# Reading a Minibinder Interface on a DUF4406 Protein

Near the start of one helix in this bacterial DUF4406 domain-containing protein stands a lysine, with a loop just before it and hydrophobic side chains close by. It belongs to the site addressed here by a 79-residue minibinder.

Target sequence: MRVLDKLVYICHQYGGEDENKKRVTNLVKNLVQAYPNYCFLSPIHATGFFYHDISYERGMEHCLTLLDLCDEMWLFGNKSMSKGCMIEKDYCERYKIPVVDRGEYIE

Starting binder: MTKEEKEREIKIFIRAFELLEILEKKFDFDEEQLKELAKFVIEELMEFAEENGGEIDKYDFDEEEIKRIKKKFLEFLER

Folding the sequences together gives this model.
């Protein structure tokens, strides 16, 4: 049973960089105002603090585990997608998790 | 799909991510090629796993296999 209507996975490049984390922080602050009935899950904030402590493969295991819990994935890309985002998008396509392409995000 | 089948496919996505990293490091693909390569690699590993009873841990990313995948991918793009 869920209190809010949807759990939305935020697909955004990270690469262990604080600037990407800051961008997603600001993005999600705007999203919670715009979509008061949705819950947003940021894998960057959920797993980023141990990004350098485990292998990239282990990090992807965490992200896909979180993605499996979500109703849909919102893709926030600039001109270039990370390899992690590419794999996550293909994962969604195979398991029929809706992907919403949000294009360039707004700060 | 069974829980076990899902778990095997998840391992394939993890191995595909690893293979995609290797290919990007060795070769000069642009972003559109990398998007297509990700799909291509996933399909190759699905086929390998099917031929080997669902086991993907046995897939070896040695130099010969990396060259084979690149060649096969570039031929796929020419279609």

All structures and changes in binding come from a computational model that assesses predicted interfaces, and none is measured.

The binder's first helix lies across that lysine, the target's Lys83, and a helical surface including Tyr56, Glu57, Ile87 and Tyr91. Its second helix runs from the target's Ser80 and Met81 toward Arg94. Each step makes one or two swaps in the reference, meaning the best design so far.

## Step 1: Glu31Tyr

Does Glu31Tyr, in the second helix, make this design a weaker binder?

Result: No, it is predicted to be a stronger one, and it becomes the reference. Glu31 touches the target's Ser80 and hydrogen-bonds to the backbone of Met81. Tyrosine keeps these contacts, adds hydrogen bonds to the backbone of Asn78 and Ser80, and rests against Lys79, Met81 and Met86. A ring tipped with a hydroxyl seems well suited to a loop offering both methionine side chains and exposed backbone.

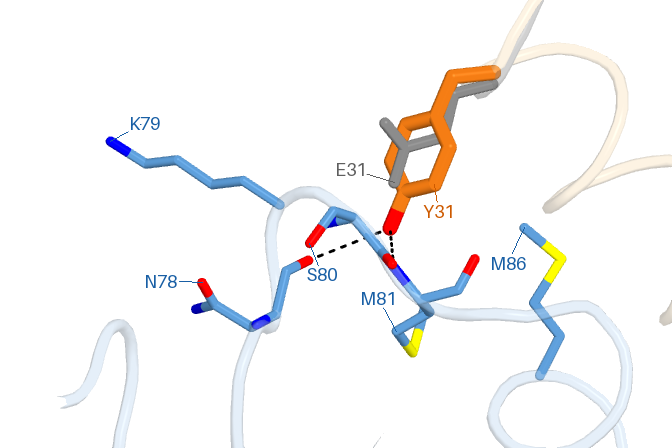
Glu31Tyr beside the target's Asn78 to Met81 and Met86, with the old side chain gray, the new one orange and target residues blue. Each close-up shows one of several predicted models, with close polar atoms joined by dashes; the discussion ignores those that don't recur across predictions.

## Step 2: Phe13Leu and Ala16Val

Would Phe13Leu with Ala16Val, both in the first helix, be a step backward?

Result: Yes, predicted binding worsens sharply, and the reference stands. Phe13 lies against the target's Asp90, Tyr91, Arg94 and Tyr95, while Ala16 only grazes Ile87. The variant cannot be placed with confidence, so its contacts are unknown. Losing the aromatic ring may hurt, as may the branched valine, and the two effects cannot be separated.

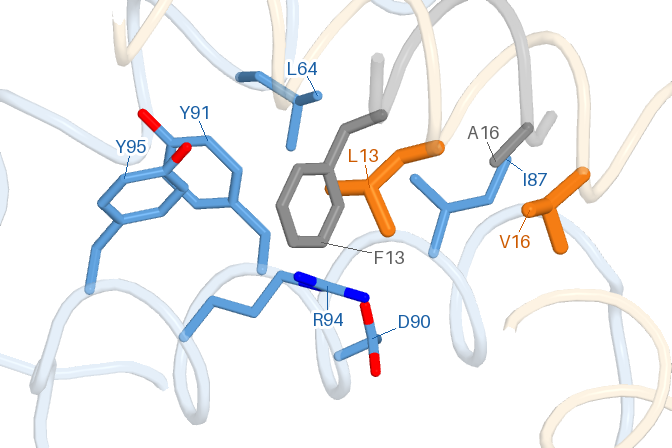
Phe13Leu and Ala16Val with the target's Leu64, Ile87, Asp90, Tyr91, Arg94 and Tyr95.

## Step 3: Tyr31Trp

In brief, what is the expected effect of Tyr31Trp, in the second helix?

Result: It is expected to diminish binding, so Tyr31 stays. Tryptophan covers much the same part of the target and keeps the hydrogen bond to Met81, but those to the backbone of Asn78 and Ser80 disappear. The loop apparently rewards tyrosine's hydrogen bonding more than extra ring area.

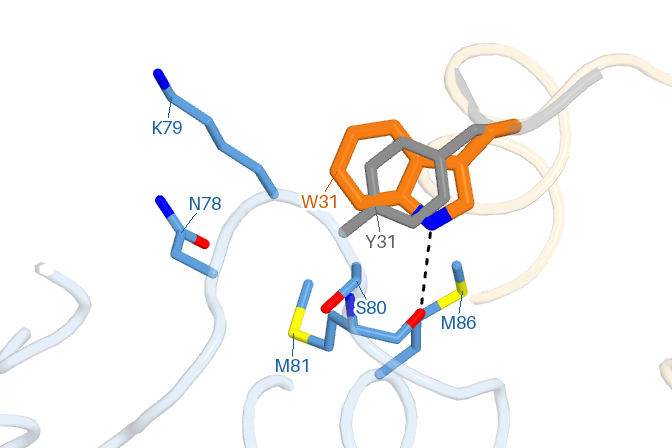
Tyr31Trp with the target's Asn78 to Met81 and Met86.

## Step 4: Glu21Lys

Does Glu21Lys, in the first helix, leave binding better or worse than in the reference?

Result: Better, by prediction, and the swap is carried forward. Both side chains lie against the target's Tyr56 and Lys83, but reversing the charge trades a salt bridge with Lys83 for one with Glu57. Elsewhere, the binder's Ile42 loses touch with Ile87. The new pairing may help because the binder's Glu18 also puts negative charge near Glu57, while its Glu24 already supplies a partner for Lys83.

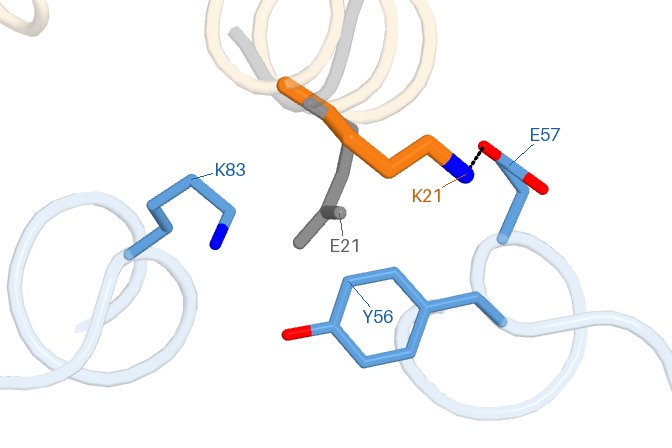
Glu21Lys with the target's Tyr56, Glu57 and Lys83.

## Step 5: Phe13Thr and Glu18Thr

Do Phe13Thr and Glu18Thr, both in the first helix, make this a weaker binder?

Result: Yes, far weaker in the prediction, and both are dropped. No reliable arrangement of the complex emerges. Threonine would remove the like-charge pairing of Glu18 with the target's Glu57, but it is too small to replace Phe13 against Tyr91 and its neighbors, and it favors helices poorly. Loss of Phe13 is shared with step 2, making it a suspect, though neither step isolates it.

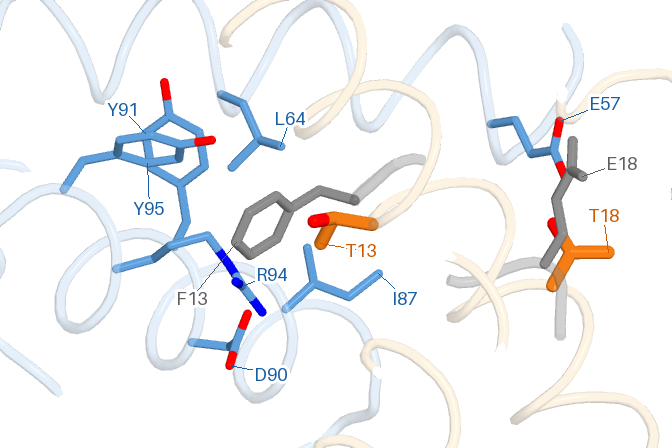
Phe13Thr and Glu18Thr with the target's Glu57, Leu64, Ile87, Asp90, Tyr91, Arg94 and Tyr95.

## Step 6: Leu20Met

Would Leu20Met, in the first helix, set the binder back?

Result: Yes, modelled binding worsens, and Leu20 remains. Methionine meets the same target residues as leucine, Lys83 and Ile87, while the binder's Lys21 slips off Lys83. The contacts explain little, but the compact, branched leucine may fit this space more snugly.

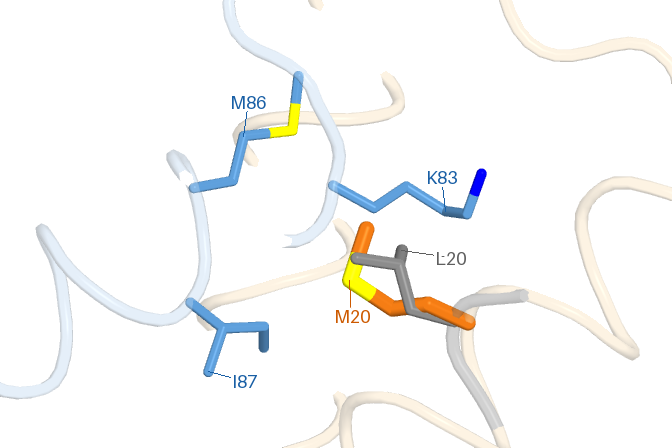
Leu20Met with the target's Lys83, Met86 and Ile87.

## Step 7: Glu24Arg

What effect on binding is expected from Glu24Arg, in the first helix?

Result: It is expected to diminish binding greatly, and the reference is unchanged. Glu24 rests on the target's Lys83 and forms a salt bridge with it. The arginine variant has no trustworthy pose, but a likely cause is that an attraction to Lys83 gives way to repulsion.

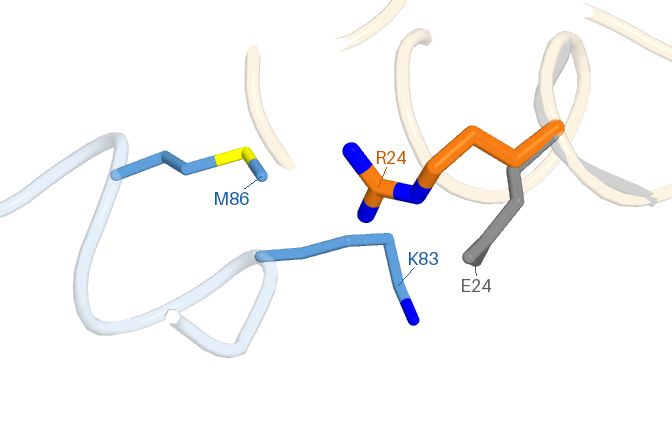
Glu24Arg, laid onto the earlier design's pose, with the target's Lys83 and Met86.

## Step 8: Glu18Gln and Lys35Gln

Is binding better or worse with Glu18Gln in the first helix and Lys35Gln in the second?

Result: Neither; predicted binding looks about equal, and the pair is not kept. Gln18 still touches the target's Glu57, now without the like charge, and Gln35 lies on Met81 and Met86 as lysine does. Neither charge seems decisive, although opposing effects could cancel.

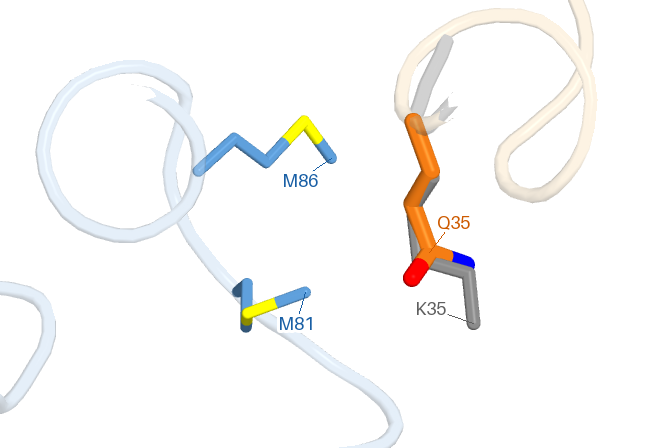
Lys35Gln with the target's Met81 and Met86.

## Step 9: Leu20Phe

Does Leu20Phe, in the first helix, weaken the binder?

Result: Yes, the prediction is much weaker binding, so leucine stays. Where Leu20 sits firmly on the target's Lys83 and Ile87, phenylalanine merely brushes them and Met86. The binder's Phe17 loses Lys83 and Gly84, and its Phe13 loses Tyr95. New contacts, including a salt bridge from the binder's Arg15 to Glu57, do not compensate. The rigid ring probably fits poorly and shifts the helix.

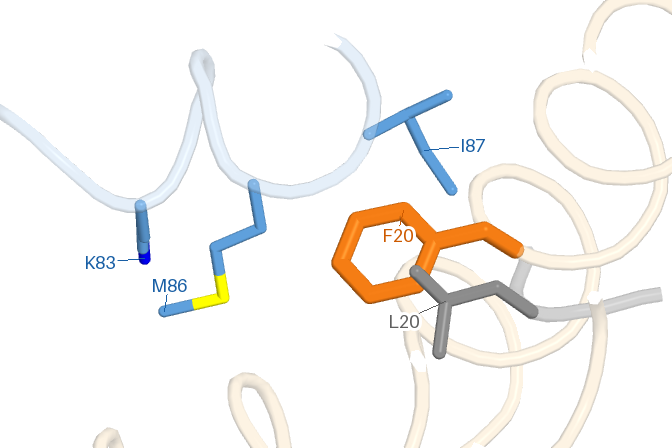
Leu20Phe with the target's Lys83, Met86 and Ile87.

## Step 10: Phe17Tyr and Glu24Met

Would Phe17Tyr with Glu24Met, both in the first helix, be a step backward?

Result: Yes, computed binding falls steeply, and neither is adopted. Phe17 nestles among the target's Tyr56, Met60, Lys83, Gly84 and Ile87, and the variant's position is too uncertain to show what the added hydroxyl does there. Methionine cannot make Glu24's salt bridge with Lys83. Step 7 makes that loss a plausible cause, without proving it.

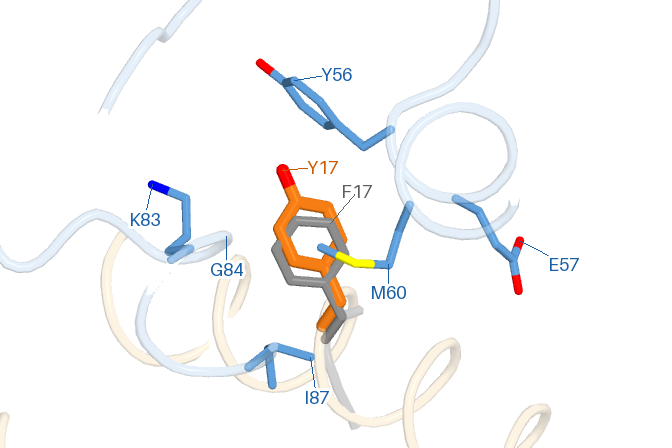
Phe17Tyr with the target's Tyr56, Glu57, Met60, Lys83, Gly84 and Ile87.

## Step 11: Ile14Ala and Glu18Met

What should be expected of Ile14Ala with Glu18Met, both in the first helix?

Result: They are expected to enhance binding, and the pair enters the reference. Ala14 keeps isoleucine's contacts with the target's Glu57, Met60 and Glu61. Met18 sheds the like charge beside Glu57 and also reaches Tyr56. The binder's Ile10 and Phe13 now meet Leu64, though its Lys6 leaves Tyr95 and its Lys21 leaves Lys83.

A smaller residue at 14 may let the helix settle closer while methionine adds hydrophobic contact. Neither swap can claim the gain alone, and step 8 suggests that removing the charge at 18 is not enough.

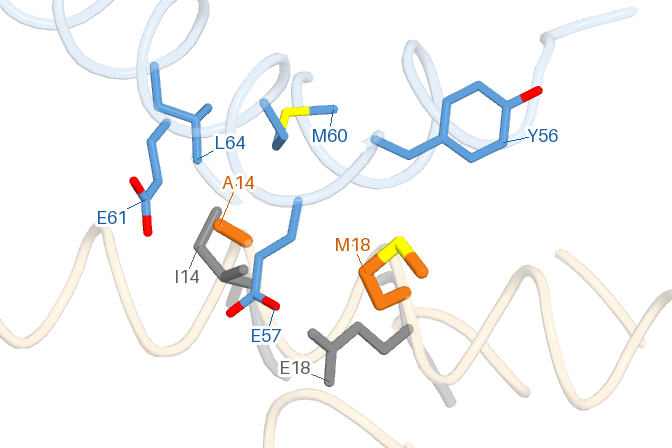
Ile14Ala and Glu18Met with the target's Tyr56, Glu57, Met60, Glu61 and Leu64.

## Step 12: Lys21Glu

Does Lys21Glu, in the first helix, leave binding better or worse?

Result: Neither; the two are predicted to bind about equally, and Lys21 is retained. In this reference, Lys21 touches only the target's Tyr56 and no longer pairs with Glu57. Glutamate regains contact and a salt bridge with Lys83, while the binder's Met18 loses Tyr56. Lysine's advantage in step 4 may have depended on its surroundings, perhaps on Glu18.

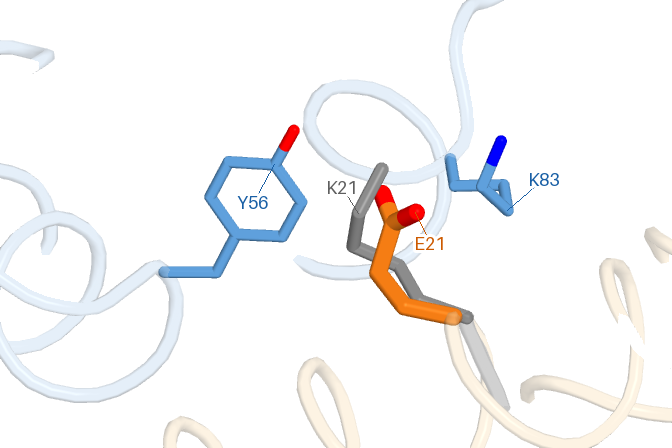
Lys21Glu with the target's Tyr56 and Lys83.

## Step 13: Phe17Tyr and Met18Leu

Do Phe17Tyr and Met18Leu, both in the first helix, make this a weaker binder?

Result: No, predicted binding is essentially unchanged, and the reference holds. Tyr17 keeps all of phenylalanine's neighbors, while Leu18 touches the target's Glu57 but not Tyr56. The hydroxyl appears tolerable here, which points toward Glu24Met as the trouble in step 10, although the reference has changed since then.

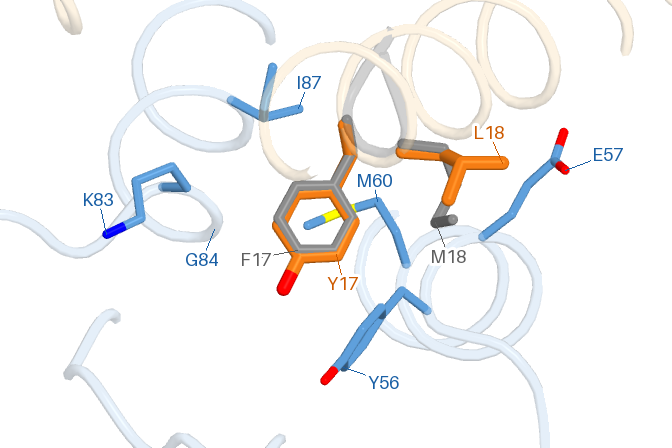
Phe17Tyr and Met18Leu with the target's Tyr56, Glu57, Met60, Lys83, Gly84 and Ile87.

## Step 14: Glu24Asp and Met46Phe

Would Glu24Asp in the first helix and Met46Phe in the second be a step backward?

Result: No, the model predicts a step forward, and this becomes the reference. Asp24 preserves the salt bridge with the target's Lys83, which the binder's Lys21 now touches again. Phe46 replaces methionine against Arg94. The shorter acid may hold Lys83 more closely, or the ring may lie favorably against arginine's flat, charged end; their shares are unknown.

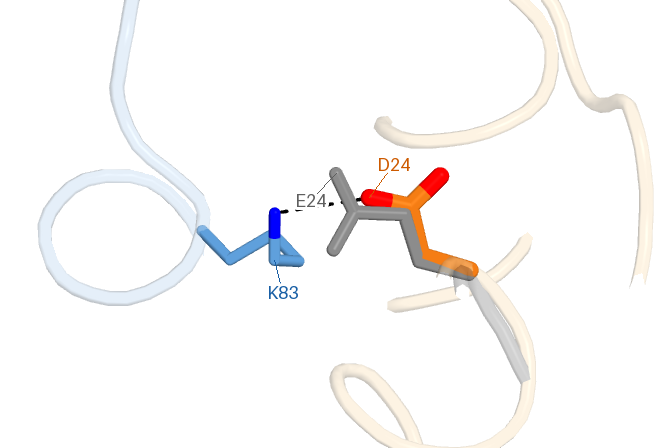
Glu24Asp with the target's Lys83.

## Step 15: Phe46Trp

In short, what is the expected effect of Phe46Trp, in the second helix?

Result: It is expected to reduce binding, so Phe46 stays. Tryptophan still lies on the target's Arg94, but the binder's Phe13 loses Leu64 and its Met18 loses Tyr56. The larger ring may nudge the first helix out of place.

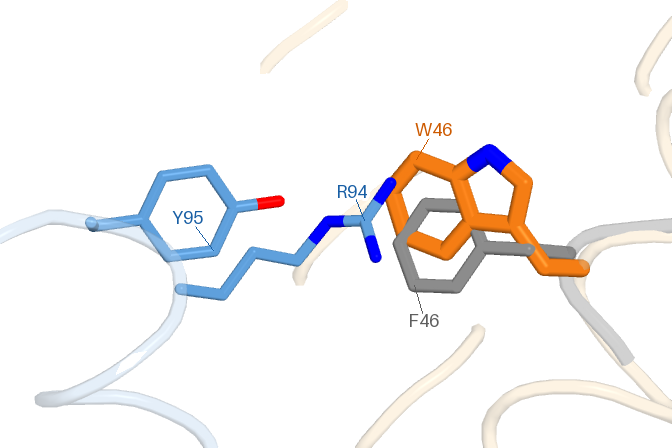
Phe46Trp with the target's Arg94 and Tyr95.

## Step 16: Asp24Asn

Does Asp24Asn, in the first helix, leave binding better or worse than in the reference?

Result: Worse, by prediction, and Asp24 is kept. Asparagine still touches the target's Lys83 but forms no salt bridge, and the binder's Tyr31 loses its hydrogen bond to the Ser80 backbone. Since the two side chains are nearly the same shape, this is the cleanest sign that the negative charge matters.

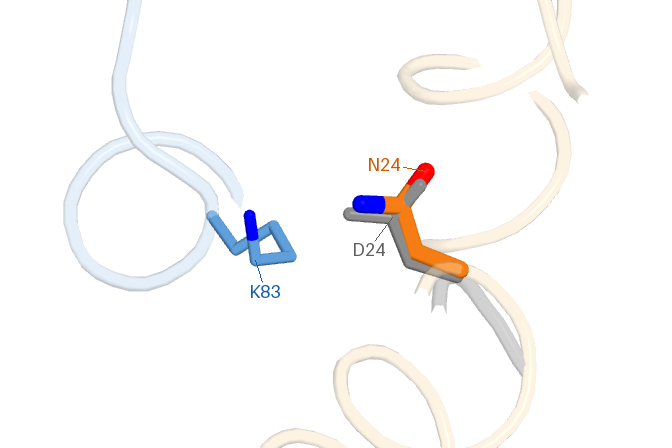
Asp24Asn with the target's Lys83.

## What this target wants

The best design comes from step 14 and carries Ile14Ala, Glu18Met, Glu21Lys, Glu24Asp, Glu31Tyr and Met46Phe. It is predicted to bind far better than the start, with a confidently modelled interface.

Final binder: MTKEEKEREIKIFARAFMLLKILDKKFDFDYEQLKELAKFVIEELFEFAEENGGEIDKYDFDEEEIKRIKKKFLEFLER

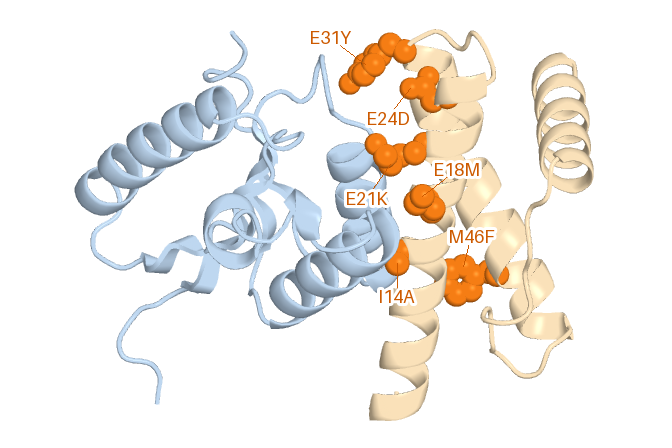
The final complex, with the target pale blue, the binder pale orange and side chains that differ from the start as orange spheres.

The predictions favor an acid at binder position 24 for the target's Lys83, tyrosine at 31 for the loop backbone, and leucine at 20 against Lys83 and Ile87. Aromatic rings carry the center: phenylalanine at 13 beside Tyr91, and phenylalanine or possibly tyrosine at 17 beside Met60. Alanine at 14 with methionine at 18 is favored as a pair, as is aspartate at 24 with phenylalanine at 46. Position 21 accepts either charge once 14 and 18 have changed. Around the edges, the binder's Lys6, Arg15 and Lys39 form salt bridges with target acids, though no swap tests them.

The predictions argue against a neutral or positive residue at 24, methionine or phenylalanine at 20, tryptophan at 31 or 46 and, less certainly, giving up the ring at 13.